User: How does a nanobody grip a site made mostly of small and aliphatic side chains, with a few charges among them? The target is a DprA winged helix domain-containing protein from an Acidobacteriota bacterium.

Target sequence: MRPMTPTLLSAGIARDLLTLRQEFFDMPGLCLTAPQVVRLLDVPPEAADCMLTTLLQEGYLFRTTSGAYDRRYPARVES

Starting nanobody: QVQLQESGGGSVQAGGSLTLSCAASGYTDSIPVMGWFRQAPGKENEGVAAIWIAAGYTTYADSVKGRFTISRDNAKDTVYLRMNSLKPEDTAIYYCASEKYSERLGRYISYWGQGTQVTVSS

Here is the predicted structure of the unmutated complex.
């Protein structure tokens, strides 16, 4: 029997991840460093690193040459 | 999709230790977080511990901090919950879970194992 479904991510961290995704979605060209994410979301530095690493591994972000994080856009598919 | 298999449950005296294992299989690519929930009879389920697989970042419920440790295998498809200083109130069914972002639903979706019983006798 399955229990009722809470999130493994604490509700705050899950909300912060969704917020961070949305910030990149809403602002084309946005680049953020880890310290900027700390300030933007008011989270500890280790949580910001975790969120950014997660979004890198999911393919949503990539590291720029300057060490910031930028949104990866889906490849265009020719018809 | 993701299939989770728990092991390591059982009975132990208060003050004892157990280690739970959870092996993931199926579509395990890019699983960002795995961890454990528990449910005692007549109570809501409770998040126990989680680990972000790539980052190694861990979180714990306040009720288990200092007693439980979540870790991952270098092979990355197995997580462990080492439970020390067990108390009768730790008695529950422990479920392994994983979470992955769903673009379609715009949120993280949980996948669950079948659970393993842990019983702590006083």
């Amino acid at each position: 029997m399955r229990p009722m479904t809470p999130t493994l991510l604490s509700a705050g961290i899950a909300r912060d991840l969704l917020t961070l995704r949305q910030e990149f979605f809403d602002m084309p060209g946005l680049c953020l460093t880890a310290p900027q994410v700390v300030r933007l979301l008011d989270v500890p530095p280790e949580a910001a690193d975790c969120m950014l690493t997660t979004l890198l591994q999911e393919g949503y972000l990539f590291r720029t040459t300057s060490g910031a994080y930028d949104r990866r856009y889906p490849a265009r598919v020719e018809s | 999709q993701v299939q989770l298999q728990e092991s390591g449950g059982g009975s132990v005296q208060a003050g004892g230790s157990l280690t739970l294992s959870c092996a993931a299989s199926g579509y395990t690519d890019s699983i960002p977080v795995m961890g454990w929930f528990r449910q005692a009879p007549g109570k809501e389920n409770e998040g126990v511990a989680a680990i972000w697989i790539a980052a190694g970042y861990t979180t714990y419920a306040d009720s288990v901090k200092g007693r439980f440790t979540i870790s991952r295998d270098n092979a990355k498809d197995t997580v462990y919950l080492r439970m020390n200083s067990l108390k009768p109130e730790d008695t529950a069914i422990y479920y392994c879970a994983s979470e992955k972002y769903s673009e379609r639903l715009g949120r993280y979706i949980s996948y669950w194992g079948q659970g393993t019983q842990v019983t702590v006798s006083s």

Expert: It has to cover nonpolar patches on an N-terminal loop and two helices without stranding polar groups. All structures and outcomes here are computed, not measured. Numbering is sequential along each chain rather than by antibody convention. Mutations are always in the nanobody, and the residues they touch belong to the target.

User: What does V33->N + A54->H + A55->S + R107->E do? In CDR1, V33 rests on target L9. In CDR2, A54 meets Q57, and A55 meets C50 and T53. R107 in CDR3 has no steady partner.

Expert: Predicted binding is improved, and this becomes the parent sequence. H54 and S55 keep those partners, N33 grazes S10, E107 grazes L18, and nanobody Y57 gains A47. Polar side chains may suit Q57 and T53, but no mutation can be credited individually.

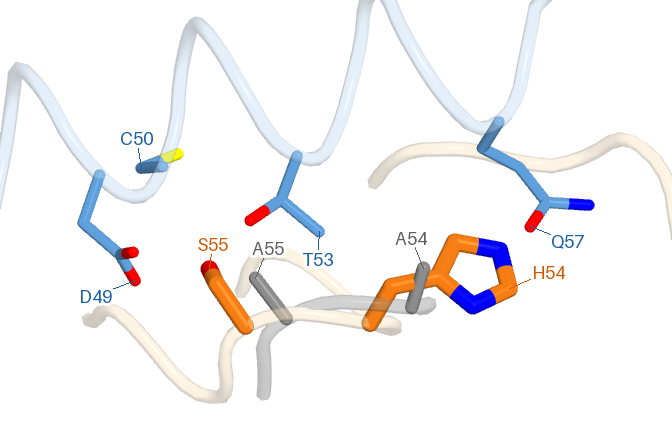
A55->S and A54->H near target C50, T53 and Q57, with old side chains gray, new ones orange and target residues blue. Dashes in these pictures mark polar contacts in a single prediction; some don't hold up in repeat predictions, and the text doesn't count them.

User: And P32->I + W52->R + H54->A + L105->K? W52 spans target S10, I13, L17, C50 and T54. H54 meets Q57, P32 grazes T54, and L105 has no stable contact.

Expert: The calculation strongly disfavors it. No reliable pose emerges, so any explanation is inference. Arginine probably cannot replace a broad ring bridging two helices.

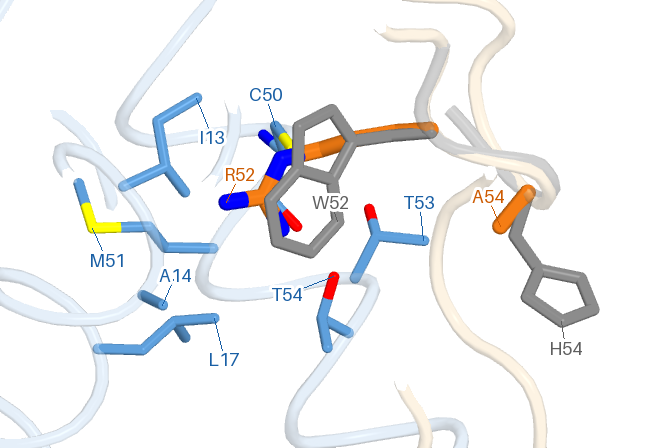
W52->R and H54->A near target I13, L17 and C50, overlaid on the parent's pose.

User: H54->N + S55->Y + T59->I? H54 lies against target Q57, S55 against C50 and T53, and T59 brushes L9 and I13.

Expert: Predicted binding is greatly reduced, with the placement uncertain. Tyrosine may be too bulky where alanine and serine both fit.

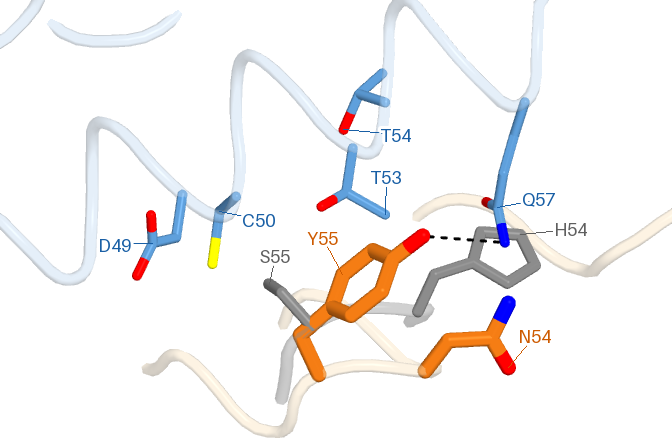
S55->Y and H54->N near target C50, T53 and Q57.

User: What about S30->K + H54->S + L105->K? Only H54 has a steady partner, Q57.

Expert: This is predicted to destabilize the complex. The geometry is unresolved, but serine may cover Q57 less well, or the added positive charge may be unwelcome.

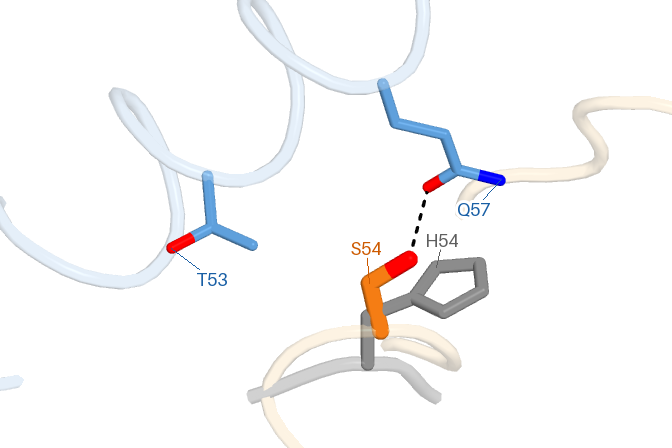
H54->S near target T53 and Q57.

User: Take W52->F + H54->A + L105->R. W52 bridges the helices, H54 meets Q57, and L105 is free of the target.

Expert: Predicted binding is reduced, without a dependable pose. Phenylalanine stays aromatic but may be too small to span both helices.

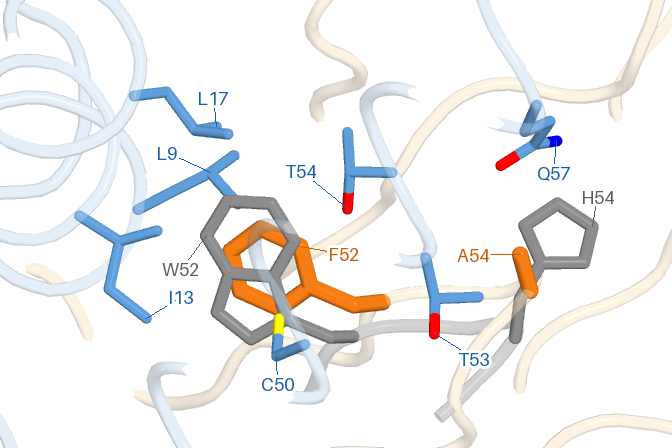
W52->F and H54->A near target I13, L17, C50 and Q57.

User: Y57->R + T59->I + G106->L + Y108->W? Y57 covers target I13, E46, A47 and C50. Y108 in CDR3 covers A14, L17 and L18 and hydrogen-bonds to E58. T59 brushes L9 and I13, and G106 brushes L18.

Expert: It is heavily disfavored by the calculation, and the new contacts are unknown. Arginine could lose the ring's packing, while tryptophan and leucine could crowd L18.

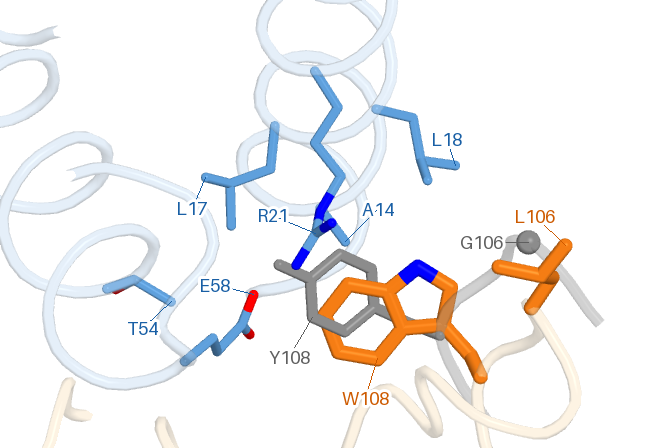
Y108->W and G106->L near target L17, L18 and E58, overlaid on the parent's pose.

User: How does Y57->F + E107->L + Y108->K + S110->V fare? Both tyrosines lie on the helices, E107 grazes L18, and S110 sits on target P6.

Expert: The complex is predicted to be destabilized, its arrangement unclear. Lysine might reach E58, but would probably cover the target's leucines poorly.

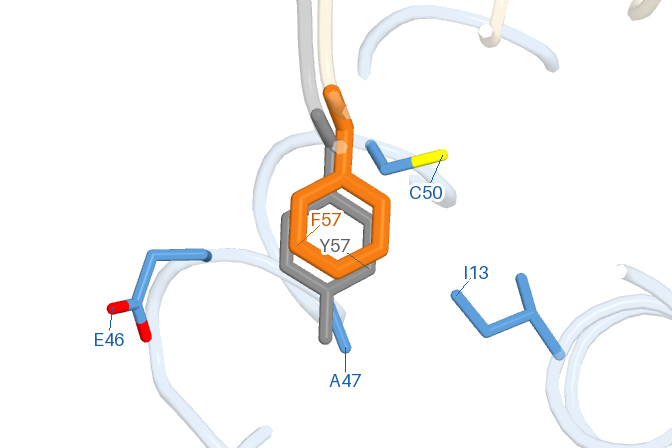
Y57->F near target I13, E46, A47 and C50.

User: D29->S + A50->R + H54->S + Y101->K? D29 brushes Q57, which H54 also contacts. A50 grazes L9, and Y101 in CDR3 rests on L18 and R21.

Expert: Predicted binding is sharply reduced. With no trustworthy pose, two suspects are a bulky arginine beside L9 and a lysine repelled by R21.

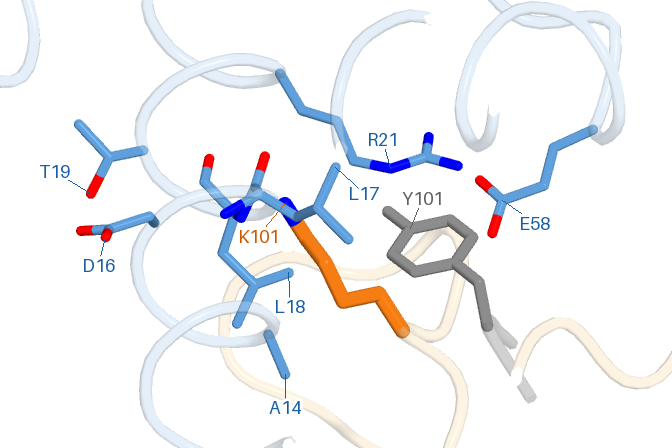
Y101->K near target L18 and R21, overlaid on the parent's pose.

User: Consider P32->D + Y101->W + Y108->M + S110->D. P32 grazes T54, the tyrosines flank L18, and S110 meets P6.

Expert: These are predicted to destabilize the complex severely, leaving its structure in doubt. Methionine is nonpolar but lacks a flat face, and tryptophan may overfill the space at 101.

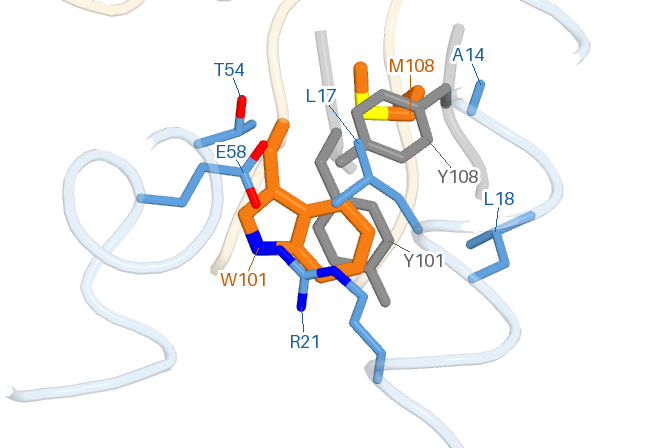
Y108->M and Y101->W near target L17, L18 and R21, overlaid on the parent's pose.

User: D29->K + N33->Q + T59->I + S110->P? The first three lightly touch Q57, S10 and the L9/I13 pair, respectively. S110 rests on P6.

Expert: The variant is disfavored by the calculation and has no settled pose. Such light contacts explain little, though proline could distort CDR3.

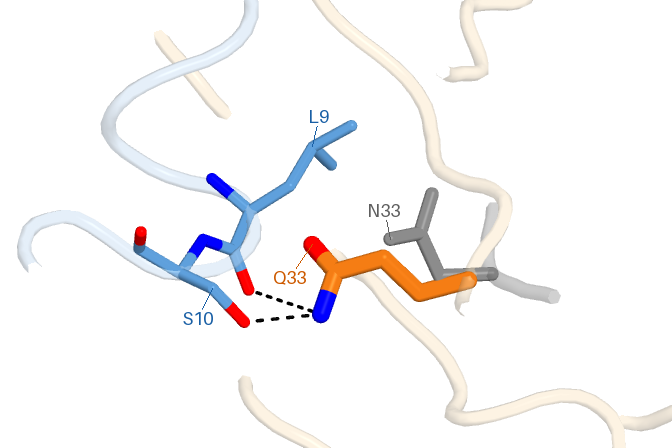
N33->Q near target L9 and S10.

User: What of A97->Q + E99->Q + Y101->F, all in CDR3? A97 and E99 contact target L8, E99 hydrogen-bonds to S10, and Y101 meets L18 and R21.

Expert: Predicted binding is much reduced, and the docking is uncertain. Neutralizing E99 may weaken its hydrogen bond, and glutamine at 97 may crowd L8.

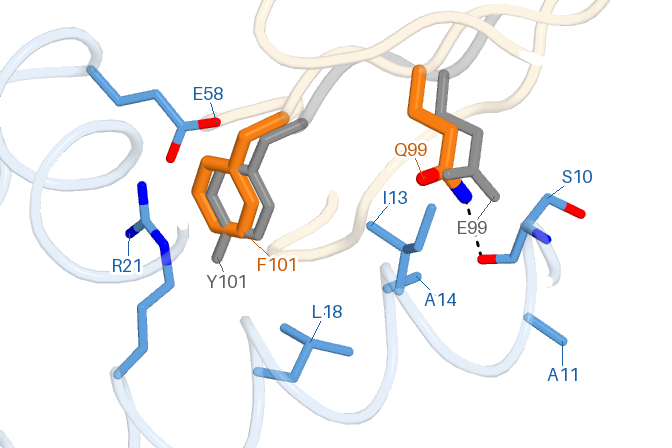
Y101->F and E99->Q near target S10, L18 and R21.

User: W52->F + H54->S + E103->R? W52 joins the two helices, H54 meets Q57, and E103 has no lasting contact.

Expert: The calculation disfavors this by a wide margin and cannot place it reliably. Lost tryptophan surface is again plausible, though every W52 replacement so far also removes H54.

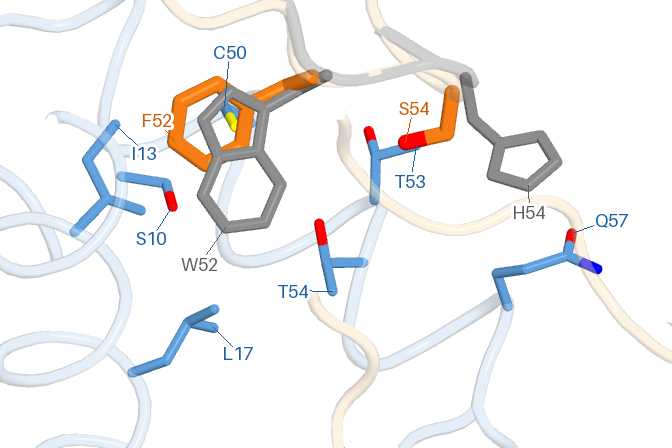
W52->F and H54->S near target I13, L17, C50 and Q57, overlaid on the parent's pose.

User: And S55->Y + Y101->V + Y108->K? S55 contacts C50 and T53, while the tyrosines cover the helix from A14 to R21.

Expert: A large destabilization of the complex is predicted, with no clear pose. It plausibly strips two rings from one helix while crowding the other.

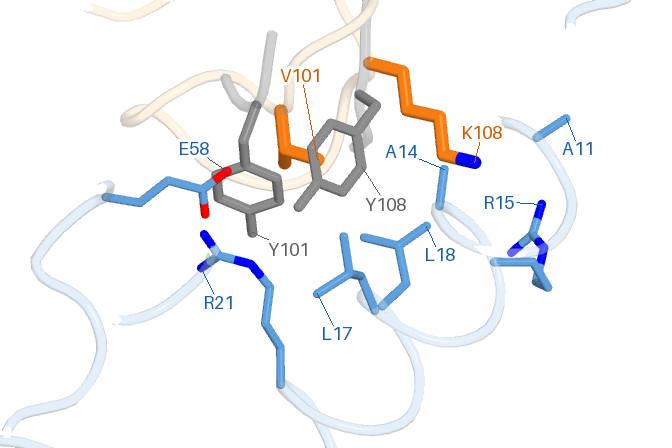
Y108->K and Y101->V near target L17, L18 and R21, overlaid on the parent's pose.

User: D29->K + N33->A + E107->R? These only skim Q57, S10 and L18, respectively.

Expert: Predicted binding is reduced, and the pose is doubtful. The old contacts offer little explanation, but two acids become bases, so charge may matter.

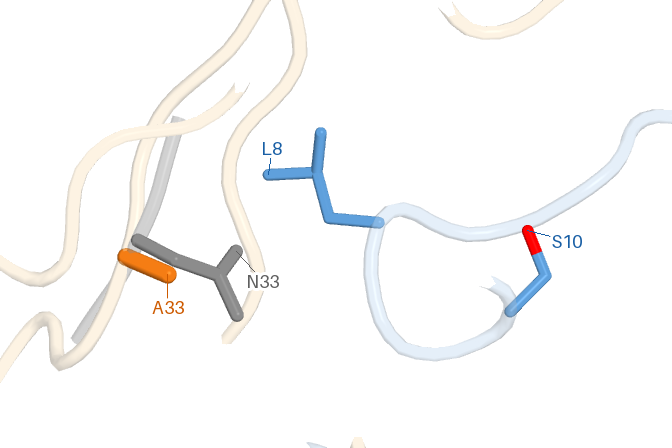
N33->A near target L8 and S10.

User: S55->D + Y57->S + Y108->D + S110->G? S55 and Y57 share target C50, Y108 covers L17 and bonds to E58, and S110 meets P6.

Expert: This is strongly disfavored by the calculation. The contacts cannot be read, but two rings vanish, and the aspartate at 108 could repel E58.

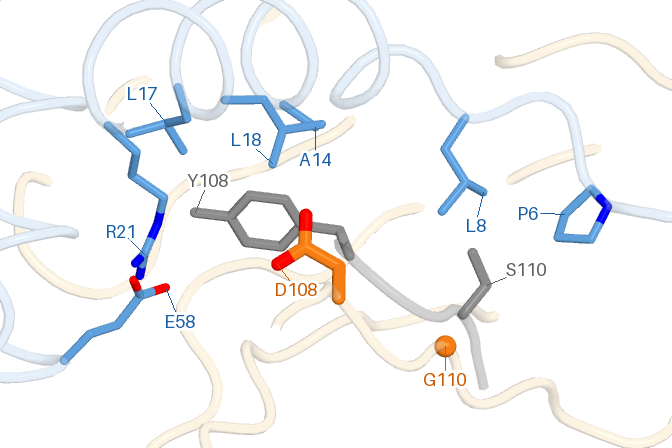
Y108->D and S110->G near target P6, L17 and E58, overlaid on the parent's pose.

User: How about P32->Y + Y57->F + Y101->F? P32 skims T54, Y57 lies by I13, E46, A47 and C50, and Y101 by L18 and R21.

Expert: It is predicted to destabilize the complex, with no firm placement. The hydroxyls may help beside E46 and R21, or tyrosine may be too large at 32.

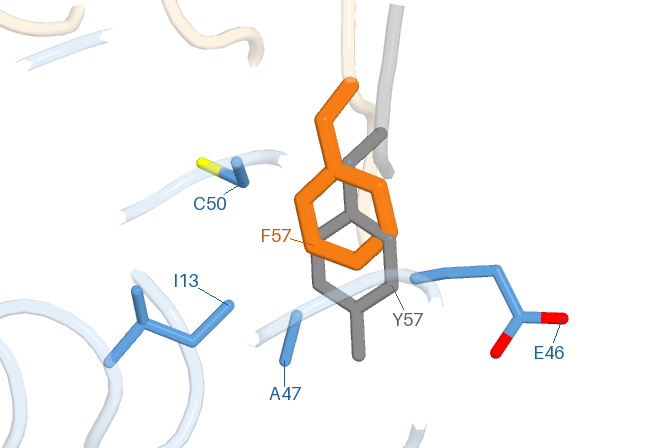
Y57->F near target I13, E46, A47 and C50.

User: P32->D + A97->N + Y108->F + S110->G? P32 skims T54, A97 meets L8, Y108 covers A14, L17 and L18 and bonds to E58, and S110 meets P6.

Expert: Predicted binding is essentially unchanged, so the parent sequence stays. F108 keeps the packing without the hydrogen bond, suggesting that the ring matters more than the hydroxyl. D32 rests on T54 but nears the like-charged E58. N97 only grazes L8, G110 loses P6, and W52 gains A14. Gains and losses may cancel.

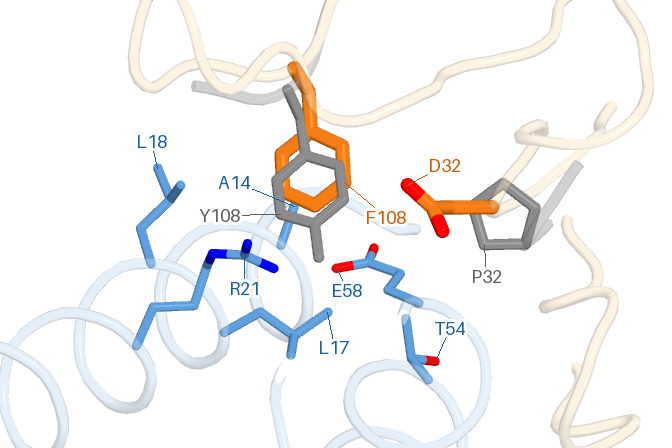
Y108->F and P32->D near target L17, L18, T54 and E58.

User: Y57->H + E99->D + Y108->N? The tyrosines lie on the helices, and E99 meets L8 and bonds to S10.

Expert: Predicted binding is greatly reduced, without a credible pose. Aspartate may fall short of S10, and smaller polar replacements for the tyrosines probably leave nonpolar surface bare.

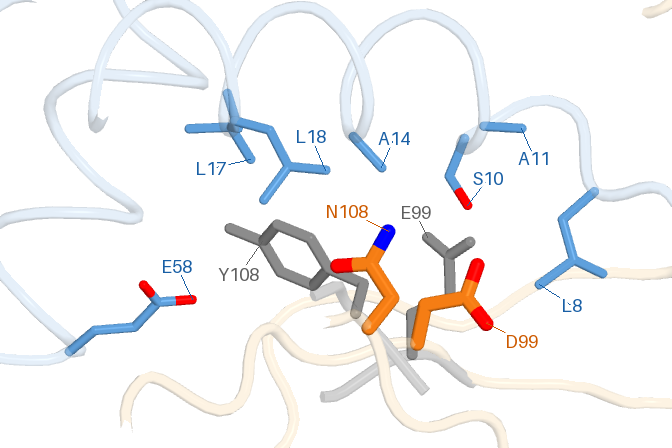
Y108->N and E99->D near target S10, L17 and E58, overlaid on the parent's pose.

User: D29->Y + P32->A + K100->E? In CDR1, D29 brushes Q57 and P32 brushes T54. K100 in CDR3 has no steady partner.

Expert: The calculation strongly favors this variant, which becomes the parent sequence. Y29 still brushes Q57, A32 grazes T54 and E58, E100 stays free, and W52 gains A14. These small shifts do not explain the gain, especially as the A14 contact also appears in the variant with unchanged predicted binding. Removing proline might relax CDR1, but the three effects cannot be separated.

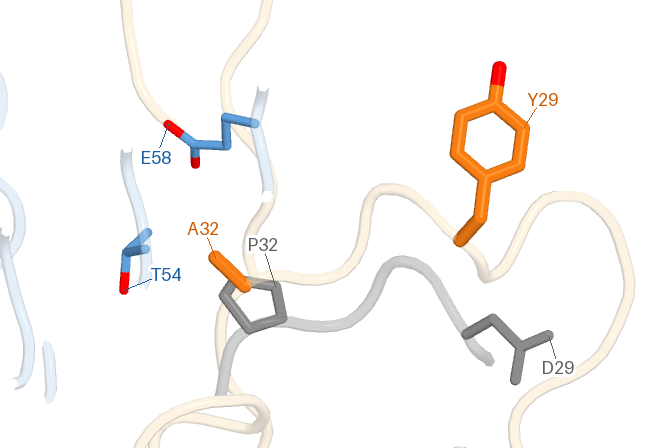
P32->A and D29->Y near target T54 and E58.

User: Which design is best overall?

Expert: That one, with a confidently modelled interface and predicted binding much improved over the start. It carries D29->Y + P32->A + V33->N + A54->H + A55->S + K100->E + R107->E.

Final nanobody: QVQLQESGGGSVQAGGSLTLSCAASGYTYSIANMGWFRQAPGKENEGVAAIWIHSGYTTYADSVKGRFTISRDNAKDTVYLRMNSLKPEDTAIYYCASEEYSERLGEYISYWGQGTQVTVSS

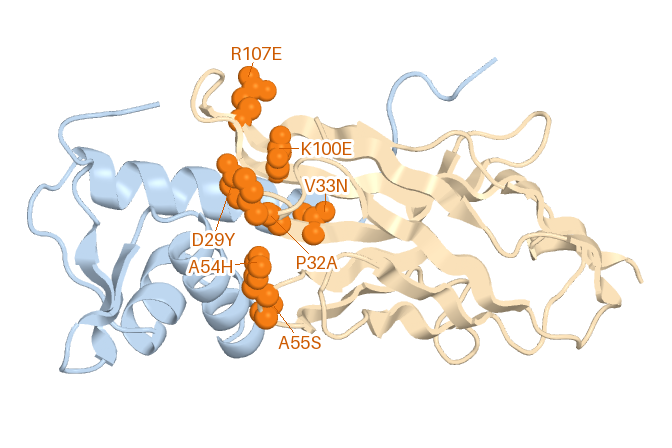
The whole final complex, target pale blue and nanobody pale orange, with side chains that differ from the start as orange spheres.

User: What does this target want from a binder?

Expert: The predictions favor aromatic cover on the helices: nanobody W52 bridging them, Y57 over I13 and C50, Y101 against L18 and R21, and tyrosine or perhaps phenylalanine at 108 over A14, L17 and L18. They also favor keeping H54 beside Q57, a small residue at 55, and E99 hydrogen-bonded to S10.

The target's N-terminal loop is held mainly by framework residues, left unmutated throughout. F37, Y95 and W112 supply rings around its prolines, while N45 and the G47 backbone hydrogen-bond to T7.

The calculations argue against replacing the helix-facing rings with charged or small side chains, adding bulk at 50 or 55, and introducing lysine or arginine. Because mutations always come in groups, these preferences remain inferences.